# A nanobody against a Paramecium phospholipase-domain protein

A methionine on one of the target's loops sits among side chains from the nanobody's CDR1, CDR3 and framework. The target is a phospholipase/carboxylesterase/thioesterase domain-containing protein from Paramecium. All structures and binding outcomes here come from prediction, not measurement.

Target sequence: MPFKFHKLKQFFMSAKPQNLDDGSLILNPKAAHKYSLIWMHGLGDTAYGFLDVFQQMPVVKAETKVLLLQAPQRAVTINMGMKFSSWFDIKVLKADANIDQFVQDFQKTVSMEEIEDSKKIITNYLDQEVKLVSAKNVFIGGFSQGCCMALETAFSYPQQLGGIVGLSGYLFPTTQINEFQKETPILLVHGEKDQMIPCNLSKISYQRLDNSKRQMFNLHVIPRMGHEVPMPVIKAMMDFFQNAQK

Starting nanobody: QVQLVESGGGSVQAGGSLRLSCAASGRTDRIFVVAWFRQAPGKERENVAVIFLLLGRTYYAESVKGRFTISRDNAKNTVYLQMNSLKPEDTAVYYCAALALKTSSEPATTNKEYWGQGTQVTVSS

Backbone model:
Amino acid sequence: MPFKFHKLKQFFMSAKPQNLDDGSLILNPKAAHKYSLIWMHGLGDTAYGFLDVFQQMPVVKAETKVLLLQAPQRAVTINMGMKFSSWFDIKVLKADANIDQFVQDFQKTVSMEEIEDSKKIITNYLDQEVKLVSAKNVFIGGFSQGCCMALETAFSYPQQLGGIVGLSGYLFPTTQINEFQKETPILLVHGEKDQMIPCNLSKISYQRLDNSKRQMFNLHVIPRMGHEVPMPVIKAMMDFFQNAQK
Amino acid sequence: QVQLVESGGGSVQAGGSLRLSCAASGRTDRIFVVAWFRQAPGKERENVAVIFLLLGRTYYAESVKGRFTISRDNAKNTVYLQMNSLKPEDTAVYYCAALALKTSSEPATTNKEYWGQGTQVTVSS
Repeated sequence: MPFKFHKLKQFFMSAKPQNLDDGSLILNPKAAHKYSLIWMHGLGDTAYGFLDVFQQMPVVKAETKVLLLQAPQRAVTINMGMKFSSWFDIKVLKADANIDQFVQDFQKTVSMEEIEDSKKIITNYLDQEVKLVSAKNVFIGGFSQGCCMALETAFSYPQQLGGIVGLSGYLFPTTQINEFQKETPILLVHGEKDQMIPCNLSKISYQRLDNSKRQMFNLHVIPRMGHEVPMPVIKAMMDFFQNAQK
Repeated sequence: QVQLVESGGGSVQAGGSLRLSCAASGRTDRIFVVAWFRQAPGKERENVAVIFLLLGRTYYAESVKGRFTISRDNAKNTVYLQMNSLKPEDTAVYYCAALALKTSSEPATTNKEYWGQGTQVTVSS
């Protein structure tokens, strides 16, 4: 879902983003390139959706290249087949969060083929950045659908990444958690009142991460928050990157 | 059971405006998407606008972007399509359609679809 941020723009605005042929955006680092962040937007948004957040807020260190990836145009079943930016089709939406049914039915409720296609796109960006700054300095994250793809991609990646940020998403039941991210810092944030992705579904999906004996990362459930990215979430991200980019 | 009834269709000169209404009745508490479709003679039915009710997010076909606006009134269980700067190419029967959420006890097939009977829009040059 499109993210909206209206923080007052300051005299310290960053340089114009670089446009890529696929619609993705690059925010070049403000200092020597030491880190890269690959970021995926939510359903129906664009690469521009988080531009103001990363351009105008000190979320990441100045040595960080930020790649805001653009999802392809796809027909989306739960929007009655309208084409718009989507990492994968969502075929069915349910009112409740029954974990057994979610796990049993998952592959029928989304397009697994499109998840794999999008994972390939994102992995290609990861590989390019890993060559430039090494894997431990590459970060991946996203919002909503983008959170799901960040987790799916990170846990299939065969090198330890610098960190993972997931906003208002869930871990696919089909995600196979590899050992390479065992010590990777992870920030997960979810709104208690999220009506798009029920908070309980998200929390239950993350139990497989807890059961793998990793540090339970920073799972933040924010009271009264919906499917959105307000300032408390931005502050959580700032704190996360401050610690992980040392 | 959900019933959808369109209204507000009619004839208008090119450049004019019309506002379509889609009134929902019955078990509307699980409706999460409402869309407007249109079908011109001899053409396939096409999606024109979608509103995702939980967040109020809206999406438009490229051919109508900037001219059409979908909106809702929750108190009246009604979704609107405001159509401005109408062109002869907008002439069609306009249909309201909706999807309803499933429960965990229901099979993982597509969400239940509901359709109105349609309302004619005619734009003369």

Residues are numbered sequentially along each chain, not by an antibody scheme. Every change is in the nanobody, and each mutant is compared with the parent sequence, meaning the best design so far.

## CDR3 and the target's loops

Q: Is predicted binding diminished in the Lys102→Ala mutant?

A: No; it is enhanced. Lys102 lies against target Val92 and makes backbone-to-backbone hydrogen bonds with target Leu93 and Ala95. Alanine keeps those bonds and leans on target Lys94 instead. Nearby, nanobody Thr109 takes over from Ala108 against target Lys108, Glu106 loses its bond to target Lys94, and Glu113 eases away from target Met80. Shedding a positive charge beside a lysine-bearing loop may explain the gain. Ala102 joins the parent sequence.

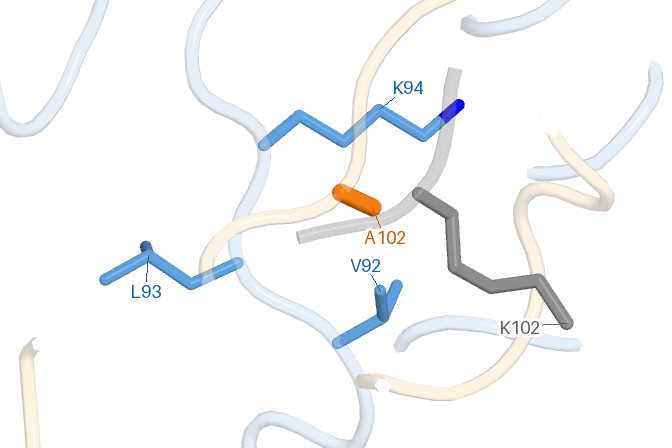
Lys102→Ala beside target Val92, Leu93 and Lys94, with the old side chain gray, the new one orange and target residues blue. Dashes in these pictures mark polar contacts in a single prediction; the discussion ignores those that don't recur across predictions.

Q: What is the predicted binding consequence of Ser104→Val?

A: Decline, and a steep one. Ser104 hydrogen-bonds to target Asp96 through both backbone and side chain, and rests against target Asn98. Valine has no hydroxyl to offer the aspartate, which may be why no reliable complex emerges. Serine stays.

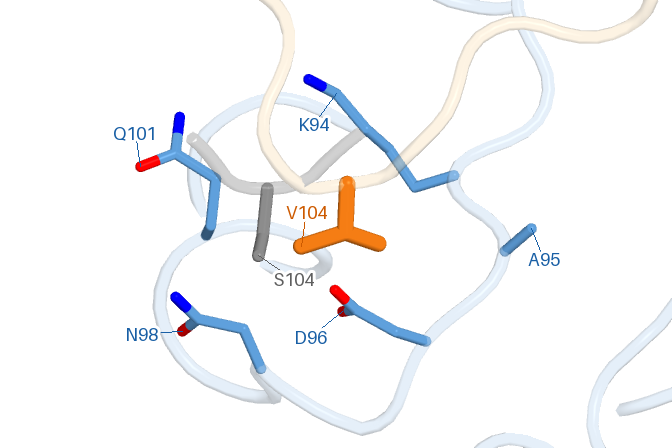
Ser104→Val near target Asp96, Asn98 and Gln101.

Q: Would the Ser104→Asn mutant be expected to bind less well than the parent sequence?

A: Yes, far less well, and its placement is uncertain. Asparagine can donate hydrogen bonds, so polarity alone seems insufficient. The fit against target Asp96 probably depends on serine's short reach too.

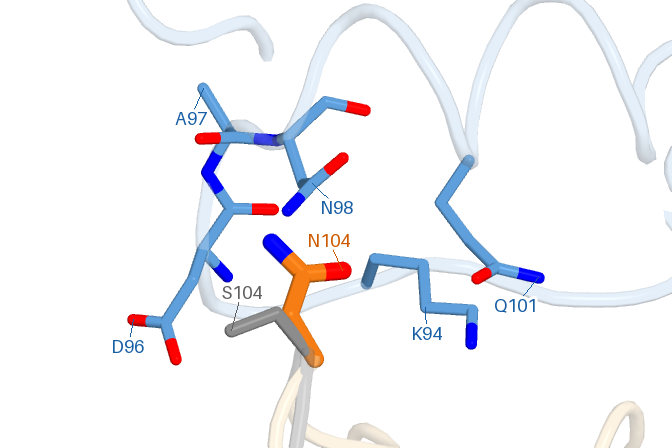
Ser104→Asn near target Asp96, Asn98 and Gln101.

Q: If I introduce Glu113→Trp, does predicted binding go down?

A: Yes, it drops sharply, leaving no trustworthy binding arrangement. Glu113 only grazes target Met80, so lost contacts hardly explain this. The large indole ring may crowd the methionine or disturb the base of CDR3. Glutamate remains.

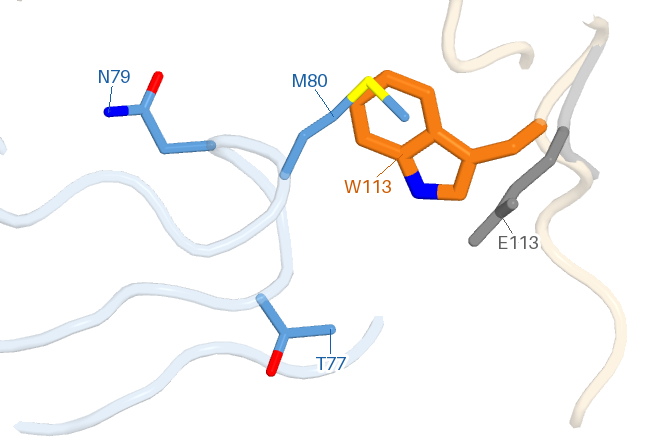
Ser-free view aside, Glu113→Trp is laid onto the earlier design's pose near target Thr77, Asn79 and Met80.

Q: Which direction does predicted affinity move with Ser104→Lys?

A: Far downward, with no convincing docking. Lysine could in principle pair with target Asp96, but its amine lies well beyond where serine's hydroxyl sits. Together with valine and asparagine, it suggests that this spot needs a very small hydrogen-bond donor. Serine is retained.

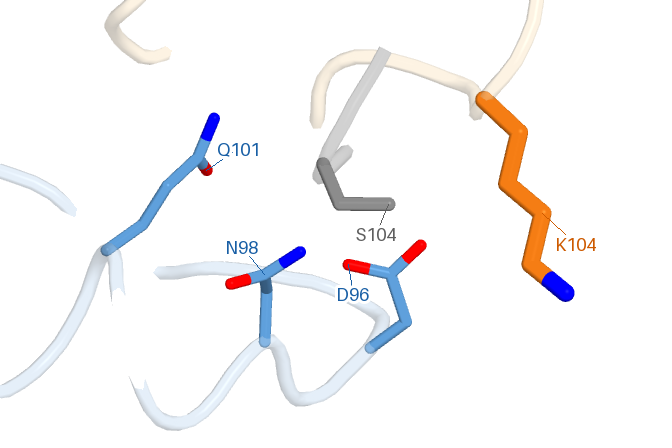
Ser104→Lys laid onto the earlier design's pose, near target Asp96, Asn98 and Gln101.

## Around target Met196, Leu93 and Met80

Q: Is computed binding diminished in the Leu54→Val mutant?

A: Yes, greatly, and the model cannot settle on a complex. Leu54 in CDR2 makes a hydrophobic contact with target Met196. Valine is shorter and branches nearer the backbone, so it may fall short of the methionine. Leucine stays.

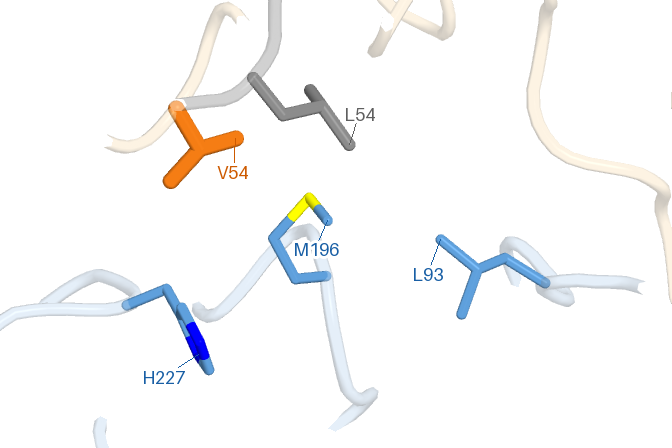
Leu54→Val near target Leu93, Met196 and His227.

Q: What verdict describes the predicted effect of Leu101→Phe on binding?

A: Decline, by a wide margin. Leu101 in CDR3 nestles against target Leu93, Lys94 and Ala95, the stretch that also bonds to the nanobody's backbone. A rigid ring might push that stretch away, though the mutant gives no dependable structure to check. The change is dropped.

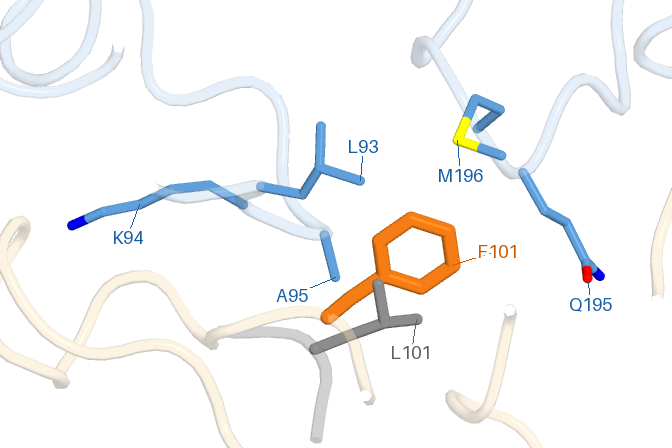
Leu101→Phe near target Leu93, Lys94, Ala95 and Met196.

Q: Would the Thr110→Glu mutant be predicted to bind less well than the parent sequence?

A: Yes, much less well, with no credible placement. Thr110 in CDR3 merely brushes target Lys91 and Val92, and glutamate might seem a good partner for that lysine. The contacts do not explain the loss; perhaps threonine helps shape CDR3. It is kept.

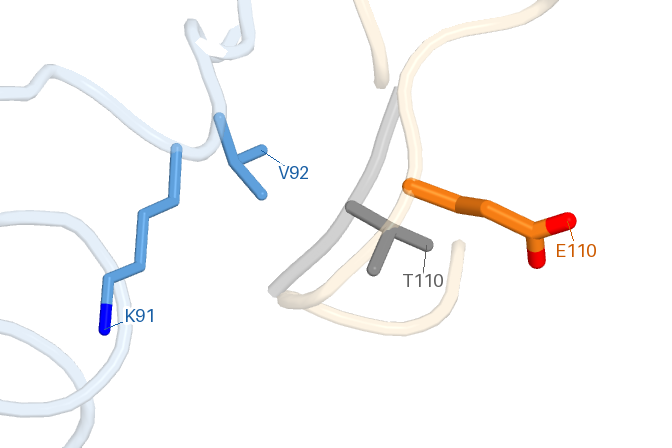
Thr110→Glu beside target Lys91 and Val92.

Q: So if I introduce Ala98→Pro, does modelled binding go down?

A: Yes, it falls a long way, and the docking becomes unreliable. Ala98 has only a glancing contact with target Met80. Proline removes a backbone NH and restricts the chain, so it plausibly distorts the start of CDR3. Alanine remains.

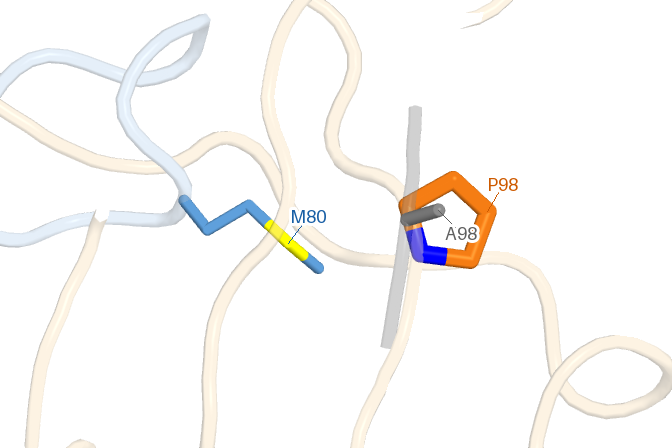
Ala98→Pro laid onto the earlier design's pose, beside target Met80.

## Target Thr77 to Phe84, and the helix at Asp105

Q: Which way does predicted affinity move with Tyr59→Phe?

A: Upward. Tyr59 in CDR2 hydrogen-bonds to the backbone of target Gly44 and lies against target Asn79, Met82 and Phe84. Phenylalanine gives up the bond and, in this model, the Met82 contact, but stays on Asn79 and Phe84. Lost contacts do not explain a gain; possibly the hydroxyl costs more to bury than its bond repays. Phe59 enters the parent sequence alongside Ala102.

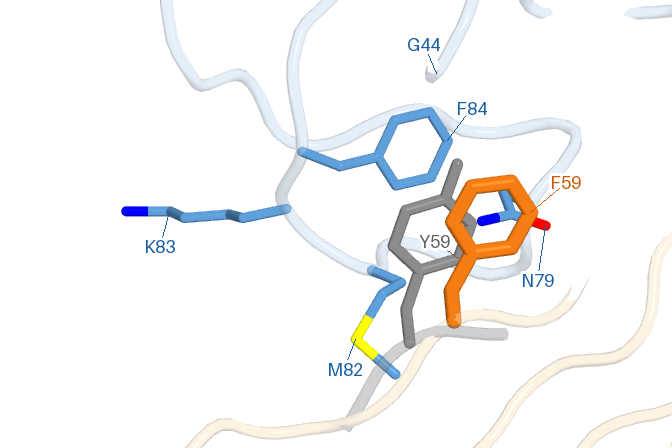
Tyr59→Phe among target Gly44, Asn79, Met82 and Phe84.

Q: Is predicted binding diminished in the Leu99→Lys mutant?

A: No; it is enhanced. Leu99 in CDR3 touches target Ile78 and Met80. Lysine lets go of Ile78, keeps Met80 and adds a hydrogen bond to the backbone of target Thr77, while nanobody Ala97 loses touch with Met80. Lysine's carbon chain probably supplies enough hydrophobic surface while its amine reaches a carbonyl that leucine cannot bond to. Lys99 is carried forward.

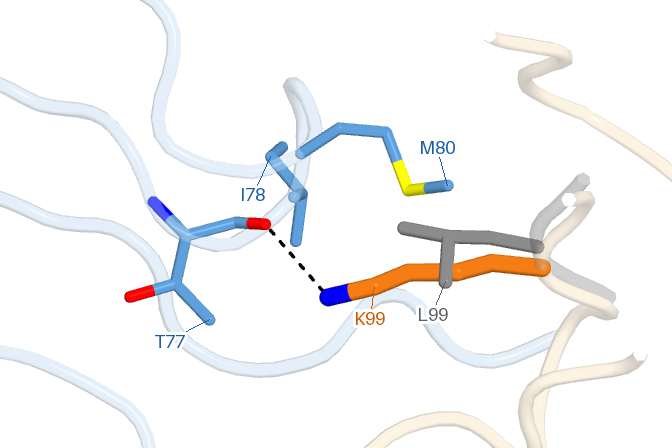
Leu99→Lys beside target Thr77, Ile78 and Met80.

Q: What is the predicted binding consequence of Thr109→Ile?

A: None, or near enough. The nanobody's Thr109, in CDR3, rests on Asp105 and Lys108 of a target helix. Isoleucine keeps these contacts and also reaches the target's own Thr109. Extra hydrophobic surface seems to earn little on this polar patch, and the parent sequence keeps threonine.

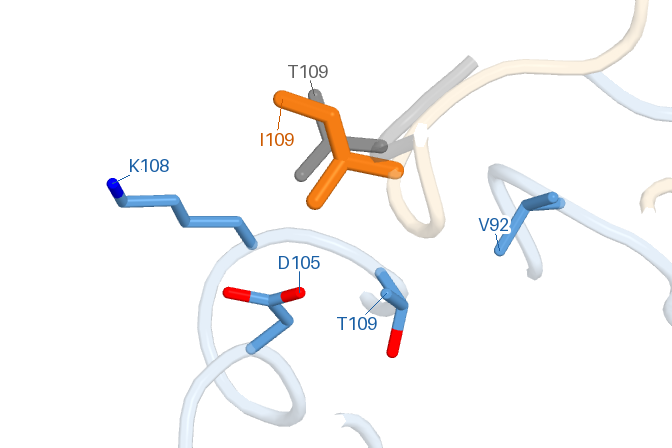
Nanobody Thr109→Ile near target Val92, Asp105, Lys108 and Thr109.

## CDR1 against target Ile78 and Leu93

Q: Would the Phe32→His mutant be expected to bind less well than the parent sequence?

A: Yes, far less well, and no firm arrangement is found. Phe32 bridges target Ile78 and Leu93. Histidine keeps a flat ring, but a smaller, polar one that probably suits these oily side chains poorly. The change is discarded.

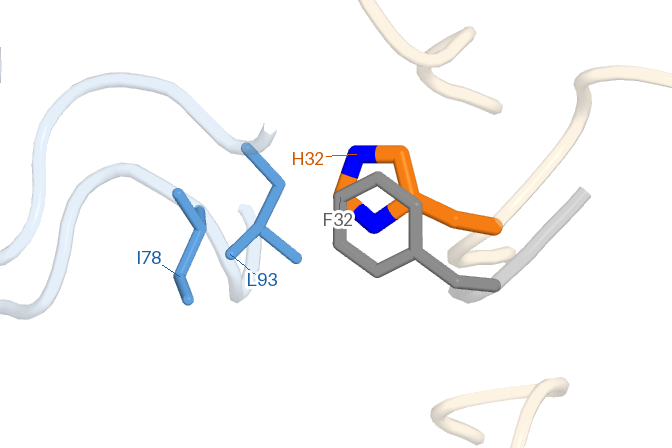
Phe32→His beside target Ile78 and Leu93.

Q: And if I introduce Phe32→Leu, does predicted binding go down?

A: Yes, it drops steeply, again without a reliable complex. Leucine is hydrophobic, so that property alone appears insufficient. Spanning target Ile78 and Leu93 likely takes a ring both broad and nonpolar. Phenylalanine stays.

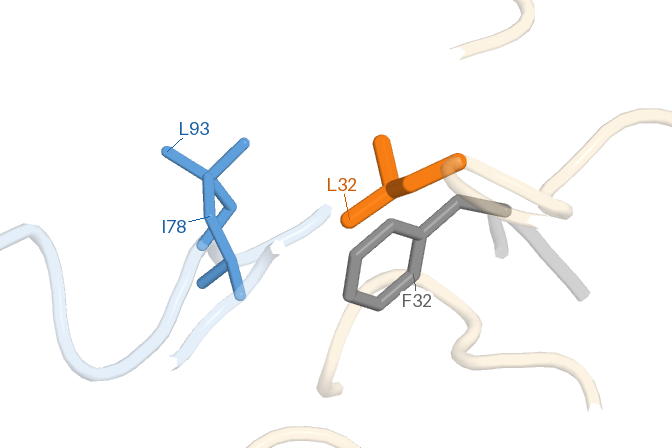
Phe32→Leu beside target Ile78 and Leu93.

## The whole interface

The best design carries Tyr59→Phe/Leu99→Lys/Lys102→Ala. It is predicted to bind far better than the starting nanobody, with a confidently modelled interface.

Final nanobody: QVQLVESGGGSVQAGGSLRLSCAASGRTDRIFVVAWFRQAPGKERENVAVIFLLLGRTFYAESVKGRFTISRDNAKNTVYLQMNSLKPEDTAVYYCAAKALATSSEPATTNKEYWGQGTQVTVSS

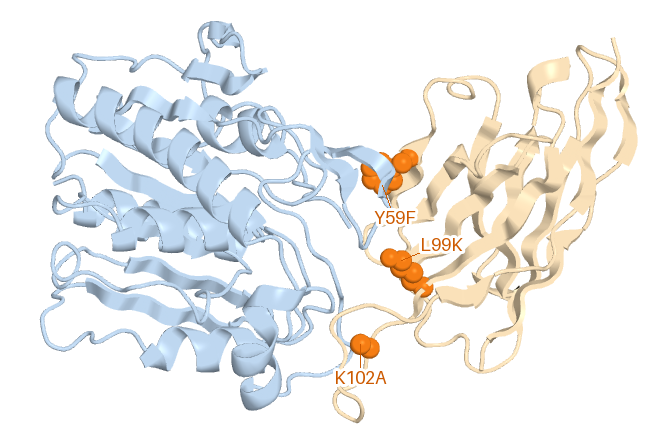
The final complex, with the target pale blue, the nanobody pale orange and the side chains that differ from the start as orange spheres.

The predictions favor a largely hydrophobic cradle for target Met80. Nanobody Val33, Ala35 and Phe37 line it and Asn47 bonds to the methionine's backbone, though these positions are untested. Lysine at 99 completes it and reaches the backbone of target Thr77. Nearby, the models favor phenylalanine at 32 for target Ile78 and Leu93, phenylalanine at 59 for target Asn79, Met82 and Phe84, and leucine at 54 for target Met196.

Along the target loop from Val92 to Asn98, they favor a close fit: leucine at 101, a small alanine at 102 with its backbone bonds intact, and serine at 104 for target Asp96. Position 109 accepts threonine or isoleucine about equally.

The predictions argue against larger side chains at 101 and 104, and smaller ones at 32 and 54. They also disfavor proline at 98, glutamate at 110 and tryptophan at 113, so a residue that scarcely meets the target is not necessarily free to change.